The target was a bacterial Lon N-terminal domain-containing protein.

Target sequence: MKTKILPMFPLNLVLFPEGILPLHIFEERYRVMVEEVMKTDRCFGVILIERGYEVGGGDTRKTVGTLAEIVDSKKSIDGRWILITRGVRRIKAINWLDDSPYPRAEVEFLNDDLEDCDKINDWPEIVSRMRRMLAVLAELGDEVAPISIEISDDPILGSFQMASVIPVTSFDLQKLLESNSLVERCALIKRFLKNIEEEANSRLFE

Starting binder sequence: RYPAFRRFLDALREAIDRQEAEGRPVEDSISLEELLGVPPPEARALGEAALRELFPGLSASWRAIEARNFRDVFV

Here is the predicted structure of the unmutated complex.
């Protein structure tokens, strides 16, 4: 697969394809990045950083992230930016370059539309289980997505949509983003739903 | 043009200016509610209006979900 040098924005979050990410750009290095991408294709990579490392001291970055496209933007008089971005497709960082002045990486684009949906025969059941989870959490008082939220019949898109409504950690979300197949991603989703049900049952007994 | 998006940006800029005038540091991550000093439904309404303009094909349910990301604008 061909690779491309891409501006990168390491963040303490996980962006999925079709996800919407607003950003306030105030750091000089990232203002330089935005000025440059606005003149080209309005795209940069978003990738999760790790925090709390005891050794090394600096941020360690994951290797799978998502290409973000700037849908709209506003530049302030003082040079700061507000961006509205959308996740386009997953990327994999092959090599990191030196910052100059912002992070850059050689990336490979992942092709999710080649995943084999035929191996997923229980998608409606997975969606139904998600809706039960939302109902239980709402009954317990949690702020959650509406039970009736639209989830795609296509498990490729639907699994990324579910990532936006399943209340798990960034670490768990990154596992979903890193999945090597639709089968693996759906298995992870089912595991997350099971764990949330177990936690919800514990709360009900209290 | 995008009048709801412009109103969102104006409100955000005014809130940042207010914090700076008060001598409070702008944190790396702050919720829209905390920044604007308004109740969560008002903050969500601003984000949802902006999303309706920018992504007209997005359902109302998905606009509400995505507007929660507007709560964490600063990075």
């Amino acid at each position: 697969m061909k690779t491309k040098i891409l501006p990168m924005f390491p963040l303490n979050l996980v962006l999925f394809p079709e996800g919407i990410l607003p950003l306030h750009i105030f750091e000089e290095r990232y203002r330089v990045m935005v000025e440059e991408v606005m003149k080209t294709d309005r795209c940069f990579g978003v990738i999760l950083i790790e925090r709390g490392y005891e050794v090394g001291g600096g941020d360690t970055r994951k290797t799978v992230g998502t290409l973000a496209e700037i849908v709209d933007s506003k530049k302030s008089i003082d040079g700061r930016w507000i961006l509205i971005t959308r996740g386009v497709r997953r990327i994999k960082a092959i090599n990191w370059l030196d910052d100059s002045p912002y992070p850059r990486a050689e990336v490979e684009f992942l092709n999710d539309d080649l995943e084999d949906c035929d191996k997923i025969n229980d998608w409606p059941e997975i969606v139904s289980r998600m809706r039960r989870m939302l109902a239980v959490l709402a009954e317990l008082g949690d702020e959650v997505a509406p039970i009736s939220i639209e989830i795609s019949d296509d498990p490729i898109l639907g699994s990324f949509q579910m990532a936006s409504v399943i209340p798990v950690t960034s670490f768990d979300l990154q596992k979903l983003l890193e999945s090597n197949s639709l089968v693996e991603r759906c298995a992870l989703i089912k595991r997350f739903l099971k764990n949330i049900e177990e936690e919800a049952n514990s709360r009900l007994f209290e | 043009r995008y009048p709801a998006f412009r109103r969102f940006l104006d409100a955000l800029r005014e809130a940042i200016d207010r914090q700076e005038a008060e001598g409070r540091p702008v944190e790396d991550s702050i919720s829209l509610e905390e920044l604007l000093g308004v109740p969560p439904p008002e903050a969500r309404a601003l984000g949802e209006a902006a999303l309706r303009e920018l992504f007209p094909g997005l359902s109302a349910s998905w606009r509400a979900i995505e507007a929660r990301n507007f709560r964490d604008v600063f990075v």

All structures and effects on binding described here were computed, and none was tested by experiment.

The first variant was F5V+N69M. Binder Phe5, in helix 1, had rested on target Asp72 and Ile84, while binder Asn69, in helix 4, had touched target Pro22 and hydrogen-bonded to the Ile20 backbone. Predicted affinity hardly changed, and the starting design remained the incumbent. Val5 kept the Ile84 contact, and binder Phe8 and Leu9 gained contacts nearby, but Met69 lost the hydrogen bond, and binder Phe55 and Phe70 left Ile84. Gains and losses may have cancelled.

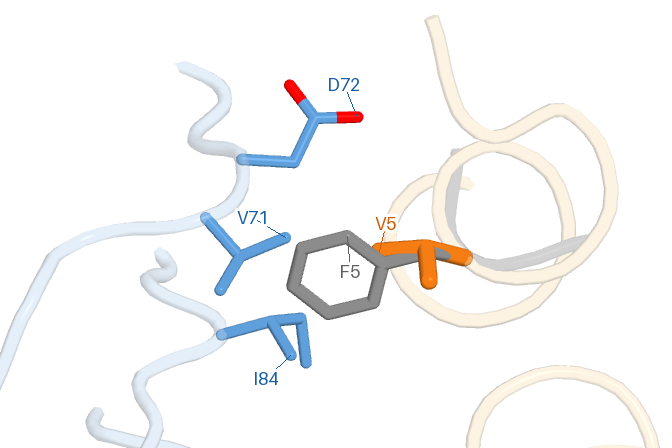
F5V near target Val71, Asp72 and Ile84, with the old binder laid onto the new pose, the old side chain gray, the new one orange and target residues blue. Throughout, dashed lines are the polar contacts of just the one model drawn; some don't hold up in repeat predictions, and the text doesn't count them.

L54F enlarged a helix 3 leucine that lay against target Asp72 and Ile84. It was predicted to impair binding. The variant could not be placed reliably on the target, possibly because a rigid ring did not fit the space the leucine had filled.

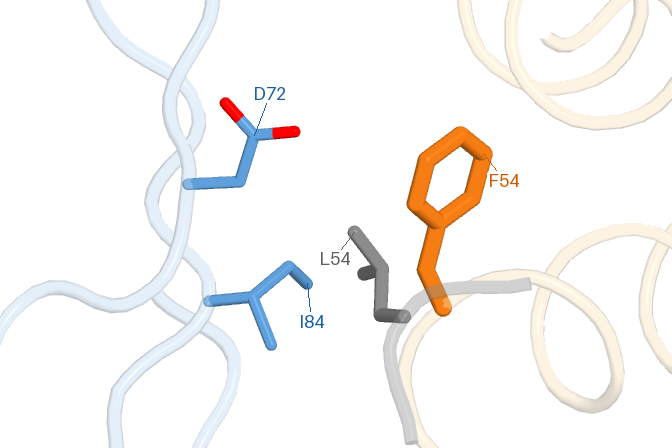
L54F beside target Asp72 and Ile84, superimposed on the incumbent's pose.

S59H replaced a loop serine that hydrogen-bonded to target Glu150. Predicted affinity decreased, and the binding geometry became uncertain. Histidine can also donate a hydrogen bond, but probably not from the position of the small hydroxyl.

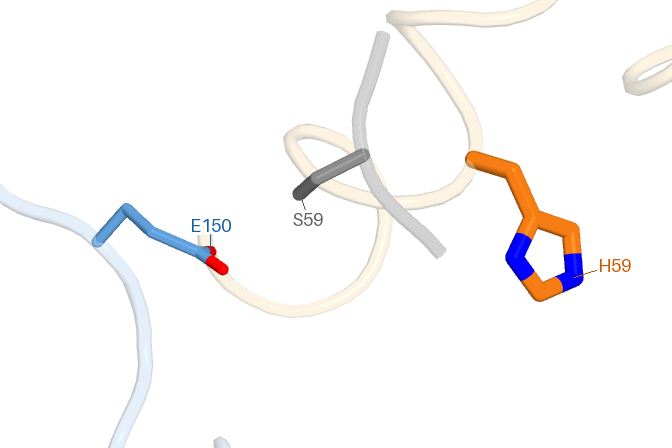
S59H beside target Glu150, shown in the incumbent's pose.

R13E reversed the charge of a helix 1 residue that had only grazed target Ser76. Predicted affinity increased, and this variant became the incumbent. Glu13 lay against Ser76 and formed a salt bridge with target Lys74, while binder Asp10 and Asp17 gained bridges to target Lys74 and Arg80, respectively. An acid probably suited this basic patch better than an arginine it would repel.

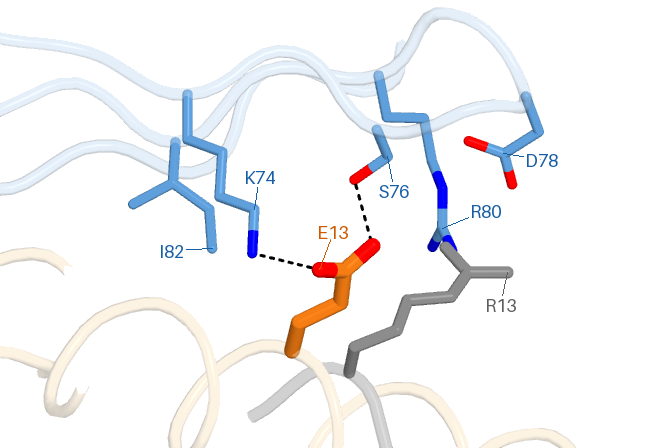
R13E among target Lys74, Ser76, Asp78, Arg80 and Ile82.

I65N put a polar amide in helix 4, where isoleucine had covered target Ala145, Pro146 and Ile149. The mutation was predicted to be harmless, but offered no gain and was not kept. Asn65 still reached Ala145 and Ile149, and binder Arg68 picked up target Val144, suggesting that this site did not strictly need a hydrophobic residue.

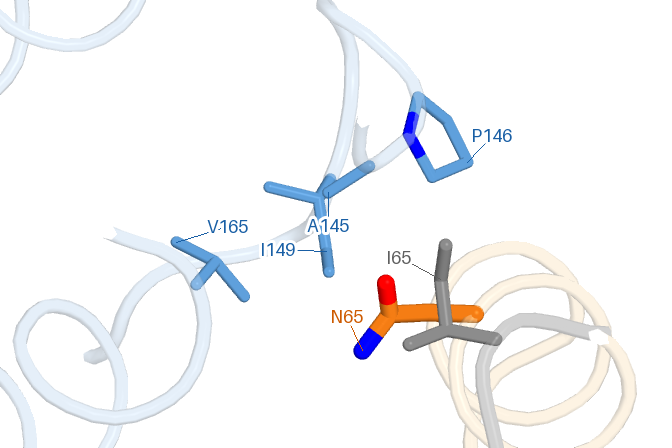
I65N with target Ala145, Pro146, Ile149 and Val165.

V26F+S59R altered two loop residues: binder Val26, which touched target Phe26, and binder Ser59, the partner of target Glu150. Predicted affinity decreased sharply, and no dependable model of the complex emerged. Losing the serine's hydrogen bond may have contributed, even though arginine can pair with glutamate, but the effects of the two mutations could not be separated.

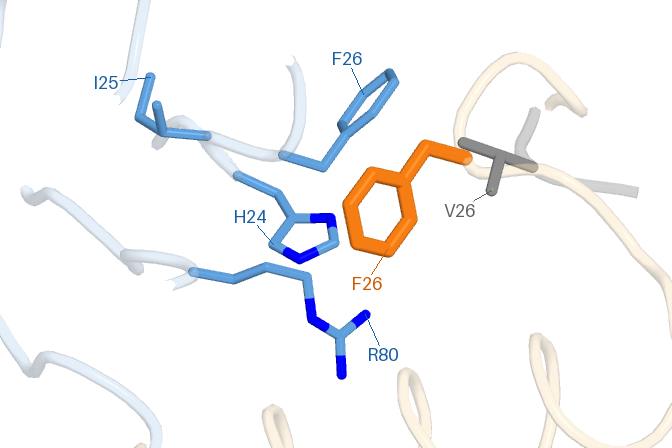
V26F overlaid on the incumbent's pose near target His24, Ile25, Phe26 and Arg80.

W62R removed a helix 4 tryptophan that contacted target Ile149, Gln161 and Ser164 and hydrogen-bonded to the Glu150 backbone. The exchange was predicted to be harmful, and the arginine's contacts could not be assigned with confidence. A flexible, charged chain was probably a poor substitute for a broad ring that supplied both packing and a hydrogen bond.

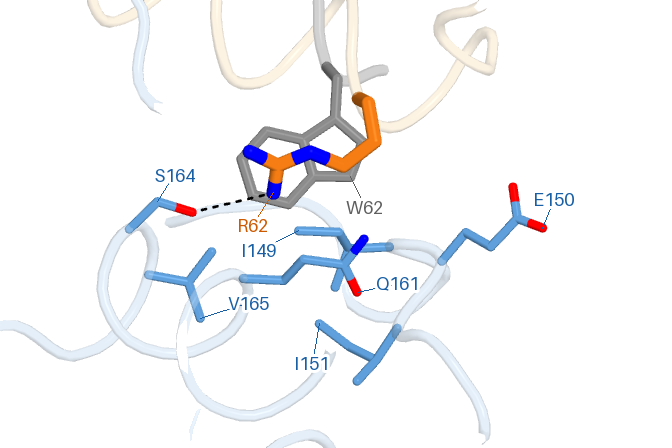
W62R with target Ile149, Glu150, Gln161 and Ser164.

I16L shifted the branch point of a helix 1 side chain resting on target His24. Predicted affinity stayed about level, and the incumbent stood. Leu16 retained His24 and also reached target Ile82, so either aliphatic shape appeared adequate.

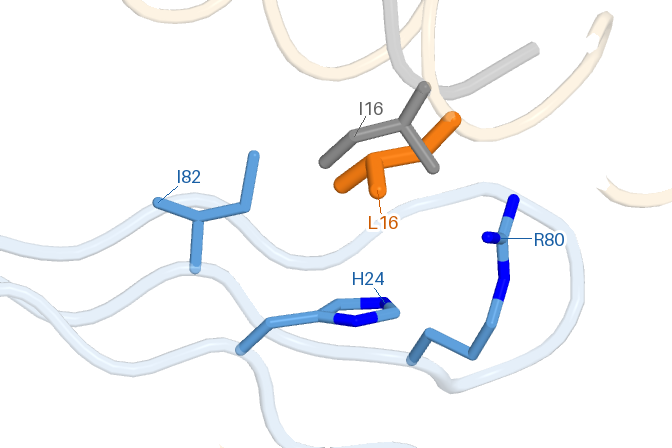
I16L near target His24, Arg80 and Ile82.

D10E lengthened a helix 1 acid that formed a salt bridge with target Lys74. This was predicted to leave binding essentially unchanged and was not adopted. Glu10 made no lasting contact with the target. The bridge seemed dispensable, perhaps because binder Glu13 already engaged the same lysine.

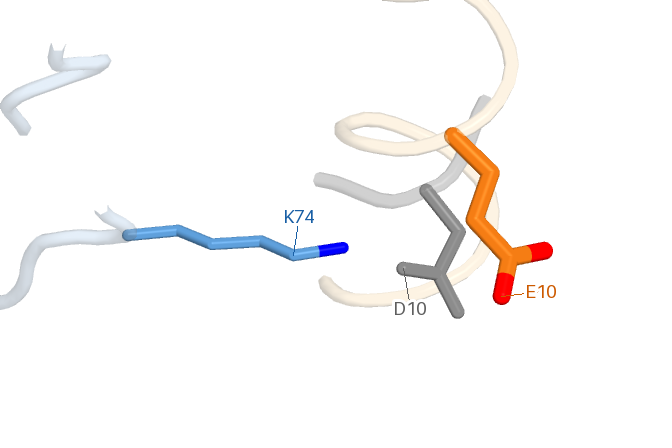
D10E and target Lys74.

S61K introduced a long, positive side chain in helix 4, where serine had sat against target Ile149. It was predicted to impair binding severely. With no trustworthy placement of the variant, the cause remained uncertain, though lysine may have been too large or unfavorably charged for this close approach.

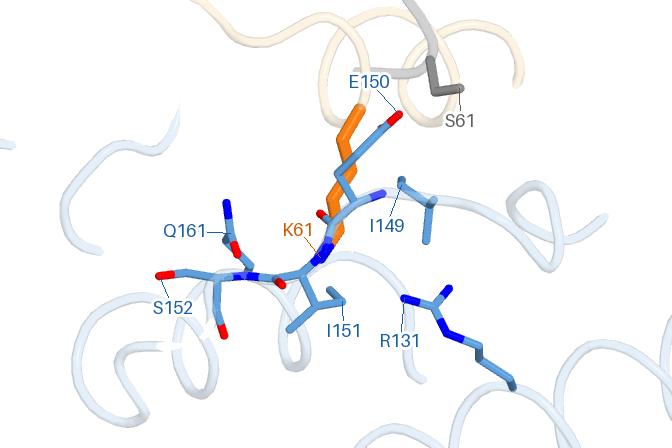
S61K in the incumbent's pose, with target Arg131, Ile149, Glu150 and Gln161.

L58V+S59Y changed adjacent loop residues, the leucine lightly brushing target Ile20 and the serine bonded to target Glu150. The pair was predicted to be very harmful and gave no well-defined complex. The valine's share was unknown, but every larger replacement for binder Ser59 had accompanied a decline, consistent with a need for a small hydrogen-bond donor.

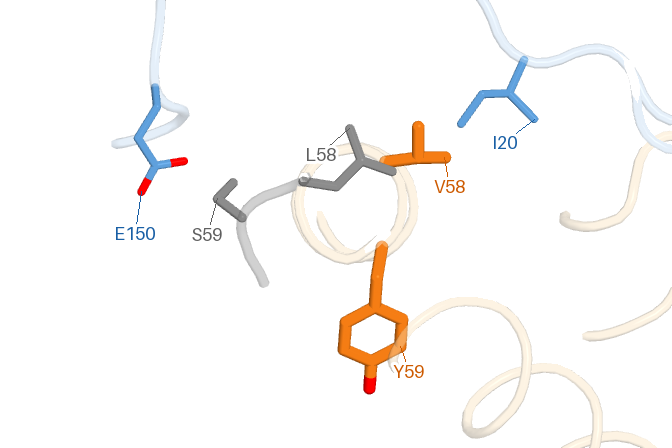
L58V+S59Y superimposed on the incumbent's pose beside target Ile20 and Glu150.

F55A+L58M removed a loop ring that contacted target Ile20, Val71 and Ile84, and swapped the leucine near Ile20 for methionine. Predicted affinity decreased, leaving the new contacts unresolved. Uncovering that hydrophobic patch was a plausible cause, although neither mutation was examined alone.

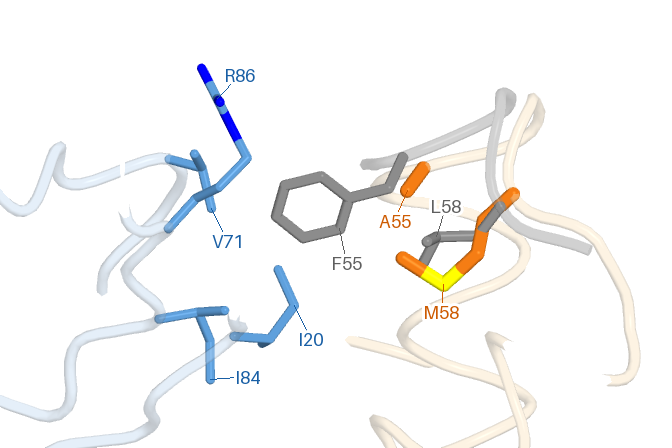
F55A+L58M with target Ile20, Val71, Ile84 and Arg86.

F5V was then made alone on the R13E incumbent, shrinking the residue that lay on target Asp72 and Ile84. Predicted affinity increased greatly, and the mutation was carried forward. Val5 touched Asp72, while binder Phe8 and Leu9 took up contact with Ile84 and binder Phe55 and Phe70 gave it up. The smaller side chain probably let helix 1 settle better against the target's strands. In hindsight, N69M may have masked this benefit in the first variant, though that variant also lacked R13E.

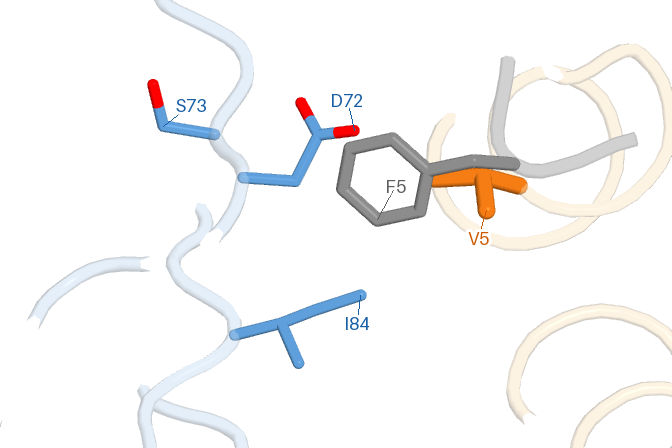
F5V next to target Asp72, Ser73 and Ile84.

R71F placed an aromatic ring in binder strand 2, where arginine had scarcely reached target Pro22. The predicted effect on binding was negligible, so the incumbent was retained. Phe71 found no stable partner, and binder Val73 lost its contact with target Leu23 and its backbone hydrogen bond to His24. The side chain at position 71 apparently contributed little.

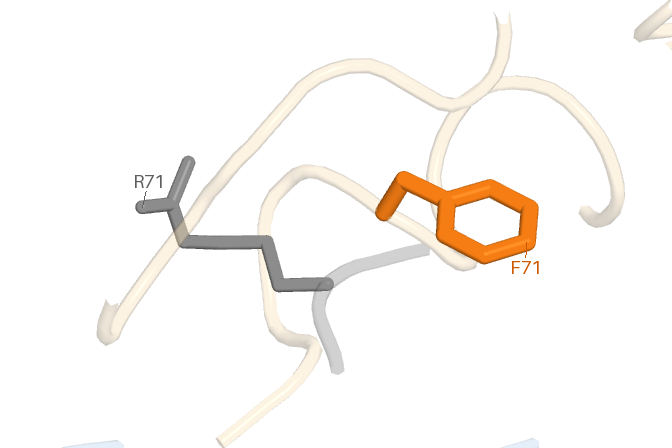
R71F, with no target residue close enough to be drawn.

I16K put a charge on the helix 1 position that in this incumbent touched both target His24 and Ile82. A large decrease in predicted affinity followed. Lys16 kept His24 but lost Ile82. Since leucine had been tolerated, the likely cost was weaker hydrophobic packing together with a partly buried charge near target Arg80.

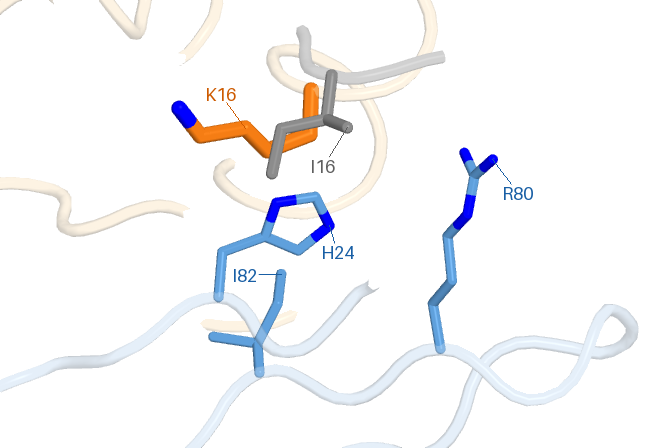
I16K beside target His24, Arg80 and Ile82.

Y2R+D72L replaced two residues with only glancing contacts: binder Tyr2, in a loop near target Asp72, and binder Asp72, in strand 2 near target Pro22, Leu23 and His24. Together they were predicted to improve binding greatly, and the variant became the incumbent. Arg2 formed a salt bridge with target Asp72 and a hydrogen bond to the Val71 backbone. Leu72 nestled against Pro22, Leu23 and His24, while binder Val73 gained contact with target Leu13 and a backbone hydrogen bond to Pro22. Both charge pairing and closer strand pairing could have helped, and neither mutation was isolated.

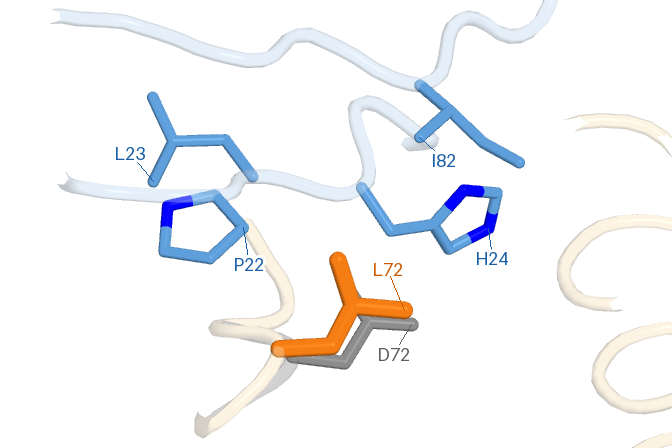
D72L with target Pro22, Leu23, His24 and Ile82.

R6P removed a helix 1 arginine that formed a salt bridge with target Asp72. It was predicted to be harmless but did not displace the incumbent. Pro6 made no persistent target contact, and binder Arg2 lost its bonds to target Val71 and Asp72. Proline may have been tolerated because it lay near the start of the helix, and the lost polar contacts appeared to be inessential.

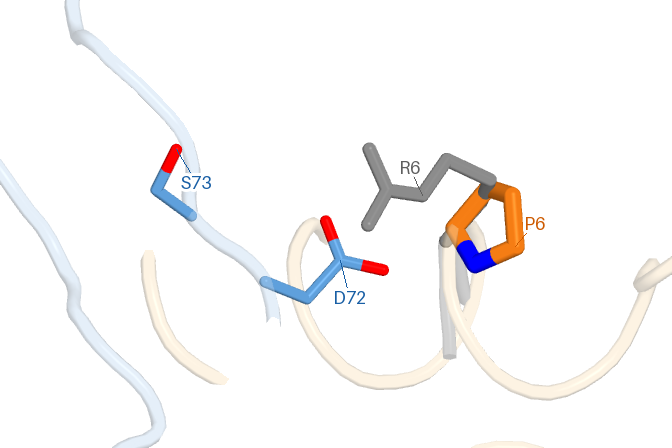
R6P near target Asp72 and Ser73.

The best design overall carried Y2R+F5V+R13E+D72L, and its predicted affinity was far above that of the start.

Final binder sequence: RRPAVRRFLDALEEAIDRQEAEGRPVEDSISLEELLGVPPPEARALGEAALRELFPGLSASWRAIEARNFRLVFV

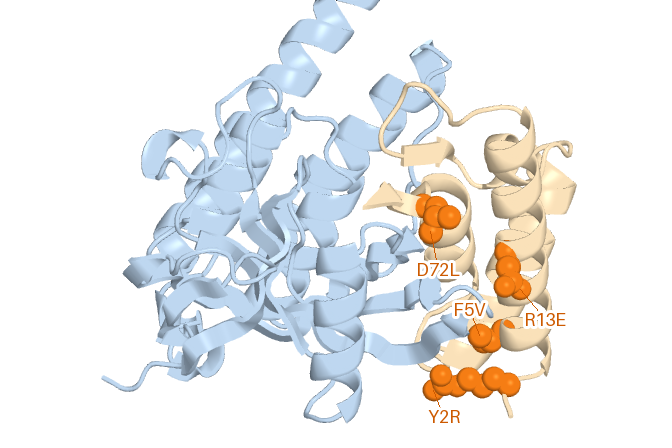
The final complex, with the target pale blue, the binder pale orange and the side chains that differ from the start as orange spheres.

The predictions favored a binder whose helix 1 lay closely over target Ile82 and Ile84, with valine rather than phenylalanine at position 5, leucines at 9 and 12, and isoleucine or leucine at 16. Beside this hydrophobic surface, target Lys74 and Arg80 were matched by acids. Binder Glu13 had the clearest support, Asp17 and Glu20 also formed bridges, and the bridge from Asp10 appeared optional.

The favored design also paired strand 2 with the target backbone between Pro22 and Glu27, adding hydrophobic contacts from binder Leu72, Val73, Phe74 and Val75. Leu72 and Arg2 were supported only as a pair. Elsewhere, the models favored keeping binder Leu54 and probably Phe55 over the target's strands, a small Ser59 to bond with target Glu150, and Ser61 and the broad ring of Trp62 near target Ile149.

Binder positions 6, 10, 65 and 71 each tolerated the substitution tried. The predictions argued against lysine at 16 or 61, arginine at 13 or 62, phenylalanine at 54, and bulky side chains at 59.